A lysine on one of the target's helices is the landmark of this site: the starting nanobody's CDR3 loop gathers around it, offering hydrogen bonds from its backbone. The target is a response regulatory domain-containing protein from Methylobacteriaceae.

The target sequence, possibly a single domain, is: MDTLHTEPHVALIVEDEQYVRELAGALLEETELDVVEVETAEAALAYLKEQGGEVAMMFVDVRLPGEMDGVQLAKAACTLWPTMRIVLTSGDPDAASDDLPDCVTFMPKPWRGLDLLVQAERAIRDPQPPVT

The starting nanobody is: EVQLVESGGGLVQPGGSLTLSCAASGFTFSYLVMAWYRQAPGKKRELVAGIFTGGITNYMDSVKGRFTISRDNAKNSVYLQMNSLRAEDTAVYYCAAVDLSVDSSKAYWGQGTLVTVSS

This is the structural model for those sequences.
Amino acid sequence: MDTLHTEPHVALIVEDEQYVRELAGALLEETELDVVEVETAEAALAYLKEQGGEVAMMFVDVRLPGEMDGVQLAKAACTLWPTMRIVLTSGDPDAASDDLPDCVTFMPKPWRGLDLLVQAERAIRDPQPPVT
Amino acid sequence: EVQLVESGGGLVQPGGSLTLSCAASGFTFSYLVMAWYRQAPGKKRELVAGIFTGGITNYMDSVKGRFTISRDNAKNSVYLQMNSLRAEDTAVYYCAAVDLSVDSSKAYWGQGTLVTVSS
Repeated sequence: MDTLHTEPHVALIVEDEQYVRELAGALLEETELDVVEVETAEAALAYLKEQGGEVAMMFVDVRLPGEMDGVQLAKAACTLWPTMRIVLTSGDPDAASDDLPDCVTFMPKPWRGLDLLVQAERAIRDPQPPVT
Repeated sequence: EVQLVESGGGLVQPGGSLTLSCAASGFTFSYLVMAWYRQAPGKKRELVAGIFTGGITNYMDSVKGRFTISRDNAKNSVYLQMNSLRAEDTAVYYCAAVDLSVDSSKAYWGQGTLVTVSS
């Protein structure tokens, strides 16, 4: 009732695999963040166009259906919404190469629920500063 | 060799307008995410506006309704139309690009163009 959102409050989950999407959603619903789930990078961008200023954190799988993968989405989002924290997850450990943007935290699969909740806490308490 | 070159900055009175241009060379332009950032003296560089490869745009709150970002893929260029300029818009404006066609996460930056809004 007295929760006036003066700061970003959304966790955007981008994951096509239903079990993983629902697990991440259930964990993040235990936080102060409001959860939004989409299955493609294109759907994530459509959401961000309208609501990106409200997004504190995006949790995105590297492998996604469609034309854009999660790495491309993360690079674009890092540029266009620089204060949002991005968690990139993959079953491929090589996806954590040194080529990932600084705004991106890599979380290899299988991830622990605690690891995701730590990232949510960071997004709530310490948003990314603007690029300098 | 890749390069971003900004132009169109200058001195303008409050309420005036300017158009900034950024020409990109050496890229496959249709794969670029393009943005305008600005930096006032003593402040951190901040996003002004960005435009995705498919045309989705984002603006900082203070410029919404006054500034318009656009791209022209045929001319390999991105533009920032700035209207109703205010003193607080005074800054060096930088063009930035991220290339989605390559593995590198490197952002490319132009040298900047100065916009001064003063009476």

Numbering runs sequentially along each chain, with no antibody scheme. The lysine is target K75, and nearby target A76, T79 and L80 form a largely nonpolar patch covered by binder V33 and F52. All structures and binding changes here are computed predictions, not measurements. Each variant is compared with the parent sequence, the best design so far.

## Aspartate at 105

Should I expect S to D at position 105 to boost binding? No, expect a steep decline. Binder S105 hydrogen-bonds to the backbone of target D99 and rests against target L100 and P101. The variant has no reliable modelled pose, but a negative charge beside target D99 is a plausible problem.

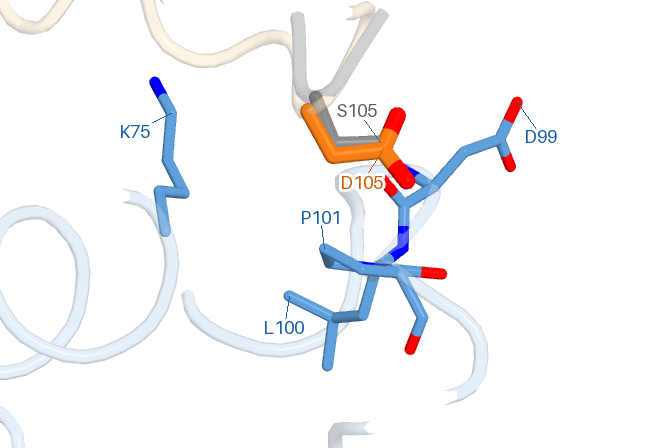
S to D at position 105, with the old side chain gray, the new one orange, and target K75, D99, L100 and P101 blue. Throughout, dashed lines are the polar contacts of just the one model drawn; the text goes by what most predictions agree on, which may be fewer bonds.

## Arginine at 105

How does binding shift, if at all, with S to R at position 105? The prediction shifts sharply downward, and the binder cannot be placed with confidence. Since both charges fare badly, the likelier explanation is that serine's small size suits this close approach to the target loop.

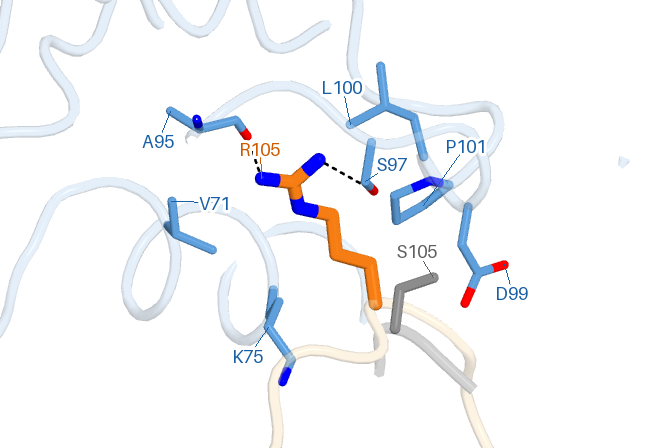
S to R at position 105, near target K75, D99, L100 and P101.

## Asparagine at 52

True or false: F to N at position 52 changes binding very little? False; predicted binding deteriorates badly. Binder F52 lies against target L45, M68, A76 and L80. Asparagine gives no dependable pose, probably because it removes that nonpolar cover with nothing to replace it.

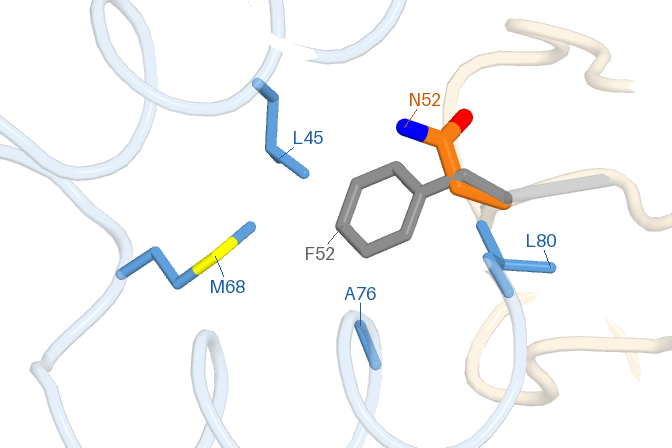
F to N at position 52, laid onto the parent's pose beside target L45, M68, A76 and L80.

## Positions 58, 99 and 103

Should I expect a boost from N to F at position 58, D to E at position 99 and D to N at position 103? No, expect a large decline. In the parent sequence, binder N58 hydrogen-bonds to target W81 and the L80 backbone. Binder D99 bonds to target K75 through its backbone, while binder D103 only grazes that lysine. The variant's pose is uncertain, and no single mutation can take the blame.

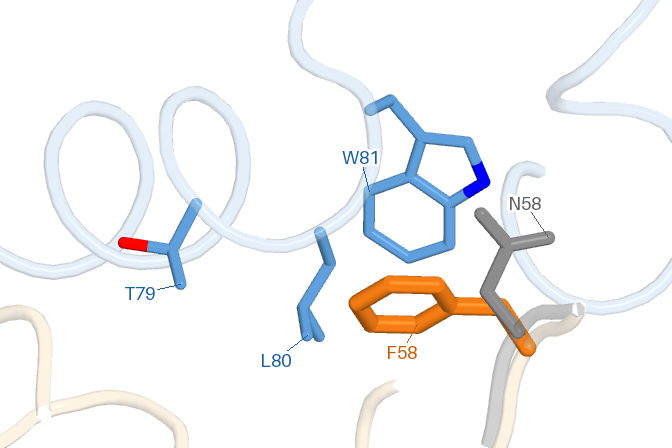
N to F at position 58, laid onto the parent's pose beside target T79, L80 and W81.

## Tyrosine at 58

Can you tell me how binding shifts with N to Y at position 58? It is predicted to fall a long way, with no trustworthy pose. Tyrosine can form hydrogen bonds, but its hydroxyl probably sits too far out to replace those the compact amide makes with target L80 and W81.

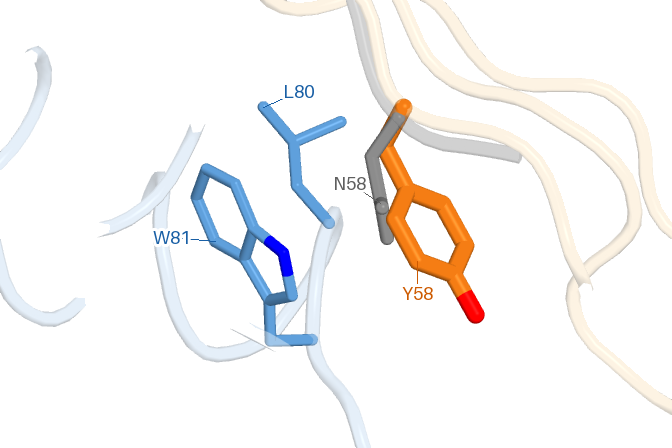
N to Y at position 58, laid onto the parent's pose beside target L80 and W81.

## Arginine at 103

True or false: D to R at position 103 makes little difference? False; predicted binding improves. Where aspartate just brushes target K75, arginine hydrogen-bonds to the backbone of target D94, although the backbone bond between binder S105 and target D99 is lost. A long, positive side chain plausibly suits this acidic stretch of the target. R103 joins the parent sequence.

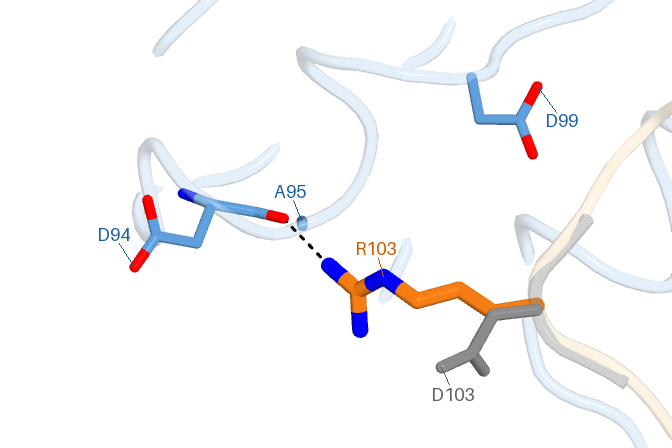
D to R at position 103, with target D94, A95 and D99.

## Aspartate at 50

Should I expect G to D at position 50 to strengthen binding? No, expect a severe drop. Binder G50 makes only glancing contact with target L80. No convincing pose emerges with aspartate, perhaps because it presses a charge against that leucine.

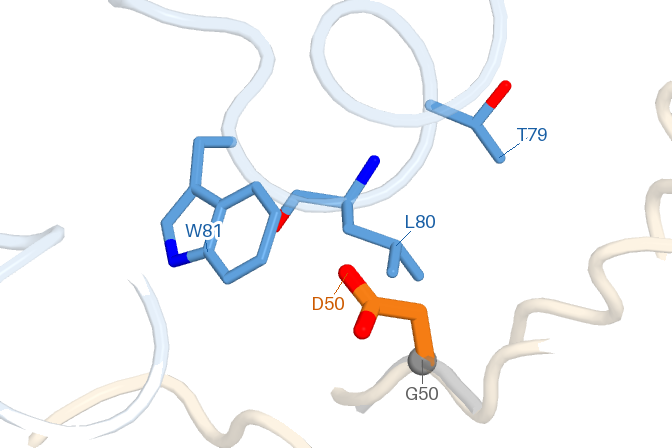
G to D at position 50, laid onto the parent's pose beside target T79, L80 and W81.

## Valine at 104

Which way, if any, does binding move with S to V at position 104? It moves downward in the prediction. The backbone hydrogen bond to target K75 survives, but valine has no hydroxyl to keep serine's bond to target D99, which likely explains the loss.

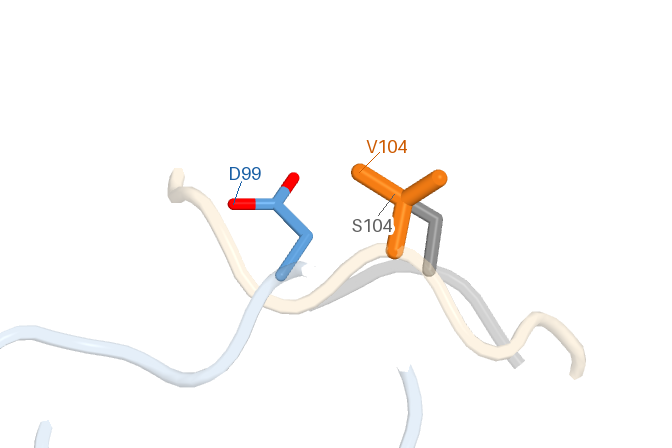
S to V at position 104, with target D99.

## Positions 35, 99 and 100

True or false: combining A to T at position 35, D to G at position 99 and L to V at position 100 hardly affects binding? False; modelled binding deteriorates greatly, and the pose becomes unreliable. In the parent sequence, binder A35 skims target T79, binder D99 bonds to target K75, and binder L100 leans on target Q72 and K75. Glycine may loosen the loop and valine may fall short, but their effects cannot be separated.

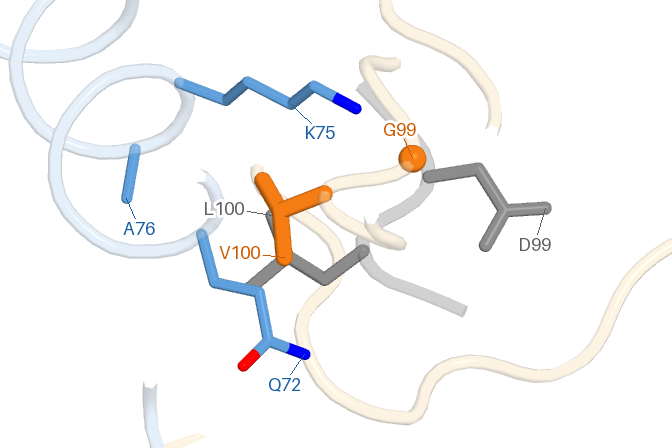
L to V at position 100 and D to G at position 99, with target Q72, K75 and A76.

## Tryptophan at 52

Is F to W at position 52 likely to boost binding? No, expect a decline. Tryptophan meets the same target residues as phenylalanine, but binder V33 loses target T79 and binder I56 loses target L45. The bigger ring seems to hold its neighbors away from the surface.

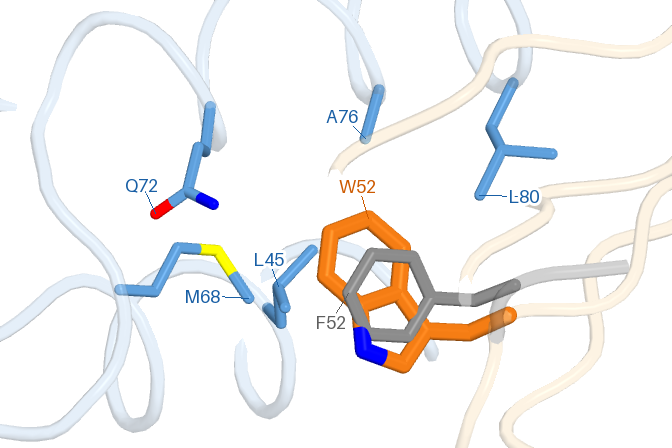
F to W at position 52, with target L45, M68, Q72, A76 and L80.

## Leucine at 52

How does binding respond, if at all, to F to L at position 52? The prediction shifts upward. Leucine keeps target L45 and L80 but gives up M68 and A76. Binder N58 gains packing against target L80, while binder V33, V98 and S105 lose some of theirs. These contacts do not clearly explain the gain, though a smaller nonpolar residue may fit more easily. L52 is carried forward.

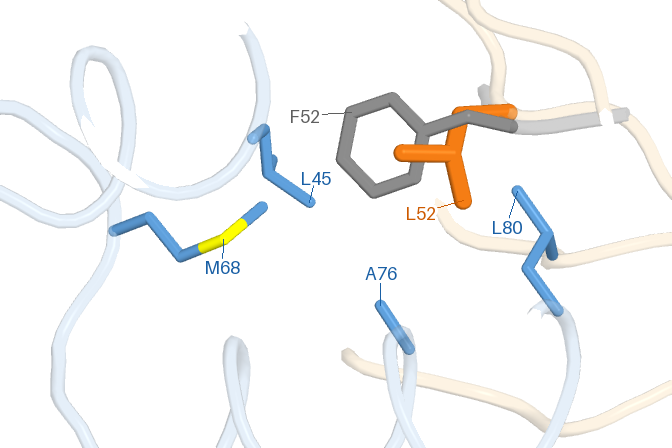
F to L at position 52, with target L45, M68, A76 and L80.

## Histidine at 33

True or false: V to H at position 33 leaves binding much as it is? False; computed binding improves. Histidine keeps valine's contacts with target A76 and T79 and also reaches K75. Binder L52 picks up target T79 and binder S105 regains target K75, and the added packing apparently outweighs a lost backbone bond from binder L100 to target Q72. H33 enters the parent sequence.

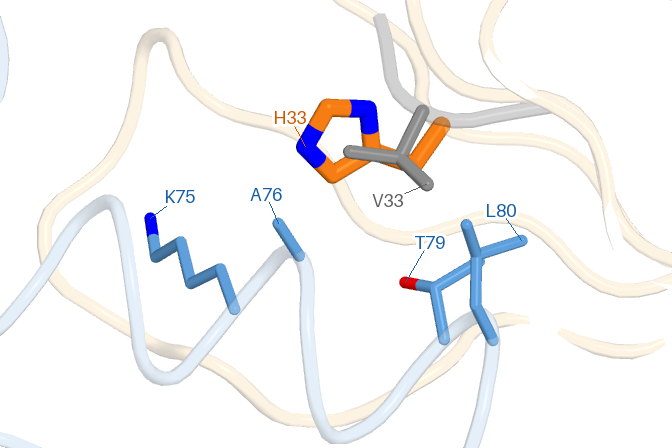
V to H at position 33, with target K75, A76, T79 and L80.

## Positions 33, 50 and 52

Should I expect a boost from H to V at position 33, G to P at position 50 and L to D at position 52? Yes, a boost is predicted. Proline settles against target T79 and L80, while valine lets go of target K75 and aspartate retains only L80. Binder I56 gains packing on target L80 and W81 as N58 loses it, and binder L100 recovers its bond to target Q72.

Proline may supply enough nonpolar cover to make a polar residue tolerable at 52, but no variant isolates that effect. All three mutations are kept.

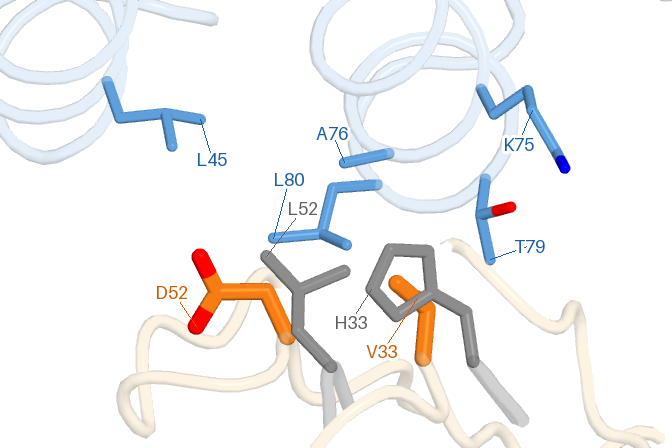
H to V at position 33 and L to D at position 52, with target L45, K75, A76, T79 and L80.

## Positions 100, 104 and 106

How does binding shift, if at all, with L to E at position 100, S to Y at position 104 and K to R at position 106? It is predicted to plunge, leaving no credible pose. Glutamate may spoil binder L100's packing on target Q72 and K75, and tyrosine may be too bulky to copy serine's bond to target D99. Binder K106 has no consistent contact to lose. The individual effects remain unresolved.

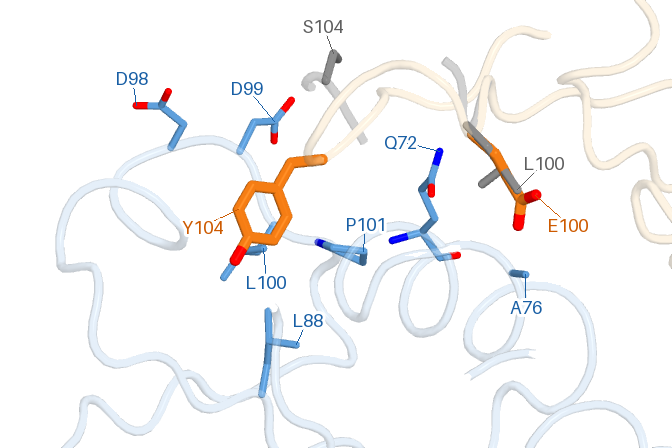
S to Y at position 104 and L to E at position 100, laid onto the parent's pose near target Q72, D98, D99 and P101.

## Serine at 102

True or false: V to S at position 102 changes binding very little? True, as predicted here. Both residues hydrogen-bond to target K75 through the backbone, so the side chain probably matters little. The parent sequence keeps valine.

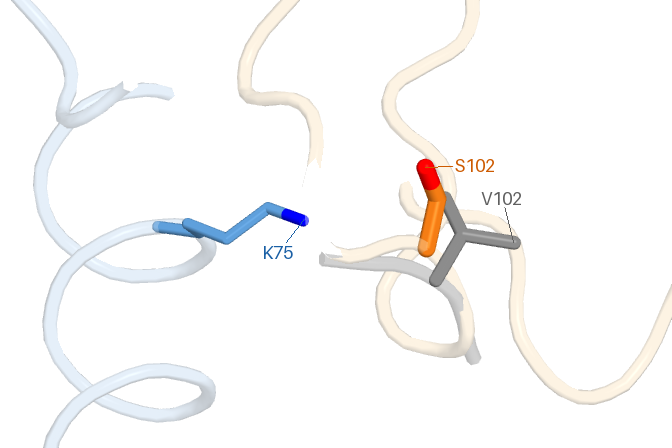
V to S at position 102, with target K75.

## What this target wants

The best design combines G to P at position 50, F to D at position 52 and D to R at position 103. It is predicted to bind far better than the start, with a confidently modelled interface.

Its sequence is: EVQLVESGGGLVQPGGSLTLSCAASGFTFSYLVMAWYRQAPGKKRELVAPIDTGGITNYMDSVKGRFTISRDNAKNSVYLQMNSLRAEDTAVYYCAAVDLSVRSSKAYWGQGTLVTVSS

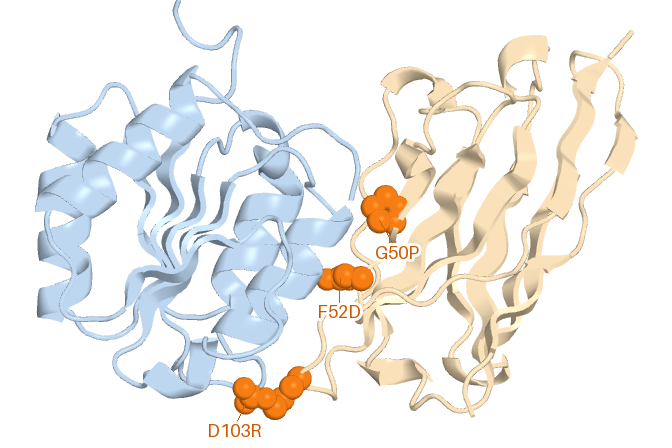
The whole final complex, with the target pale blue, the binder pale orange and side chains that differ from the start as orange spheres.

The predictions favor a CDR3 whose backbone holds target K75 from binder positions 99, 102 and 104, with binder V98 and L100 packed alongside. Facing the target's acidic stretch, they favor small serines at 104 and 105 and arginine at 103, which in the final model bonds to the target D94 backbone and forms a salt bridge with target D98.

Around target A76, T79 and L80, they favor nonpolar cover from binder V33, P50 and I56, edged by a hydrogen-bonding asparagine at 58. With glycine at 50, leucine is the best residue tried at 52, and histidine helps at 33. Aspartate at 52 is supported only alongside proline at 50.

The predictions argue against aspartate or arginine at 105, losing the serine at 104, tyrosine at 58, aspartate at 50, tryptophan at 52, and making 52 polar without other cover for the patch.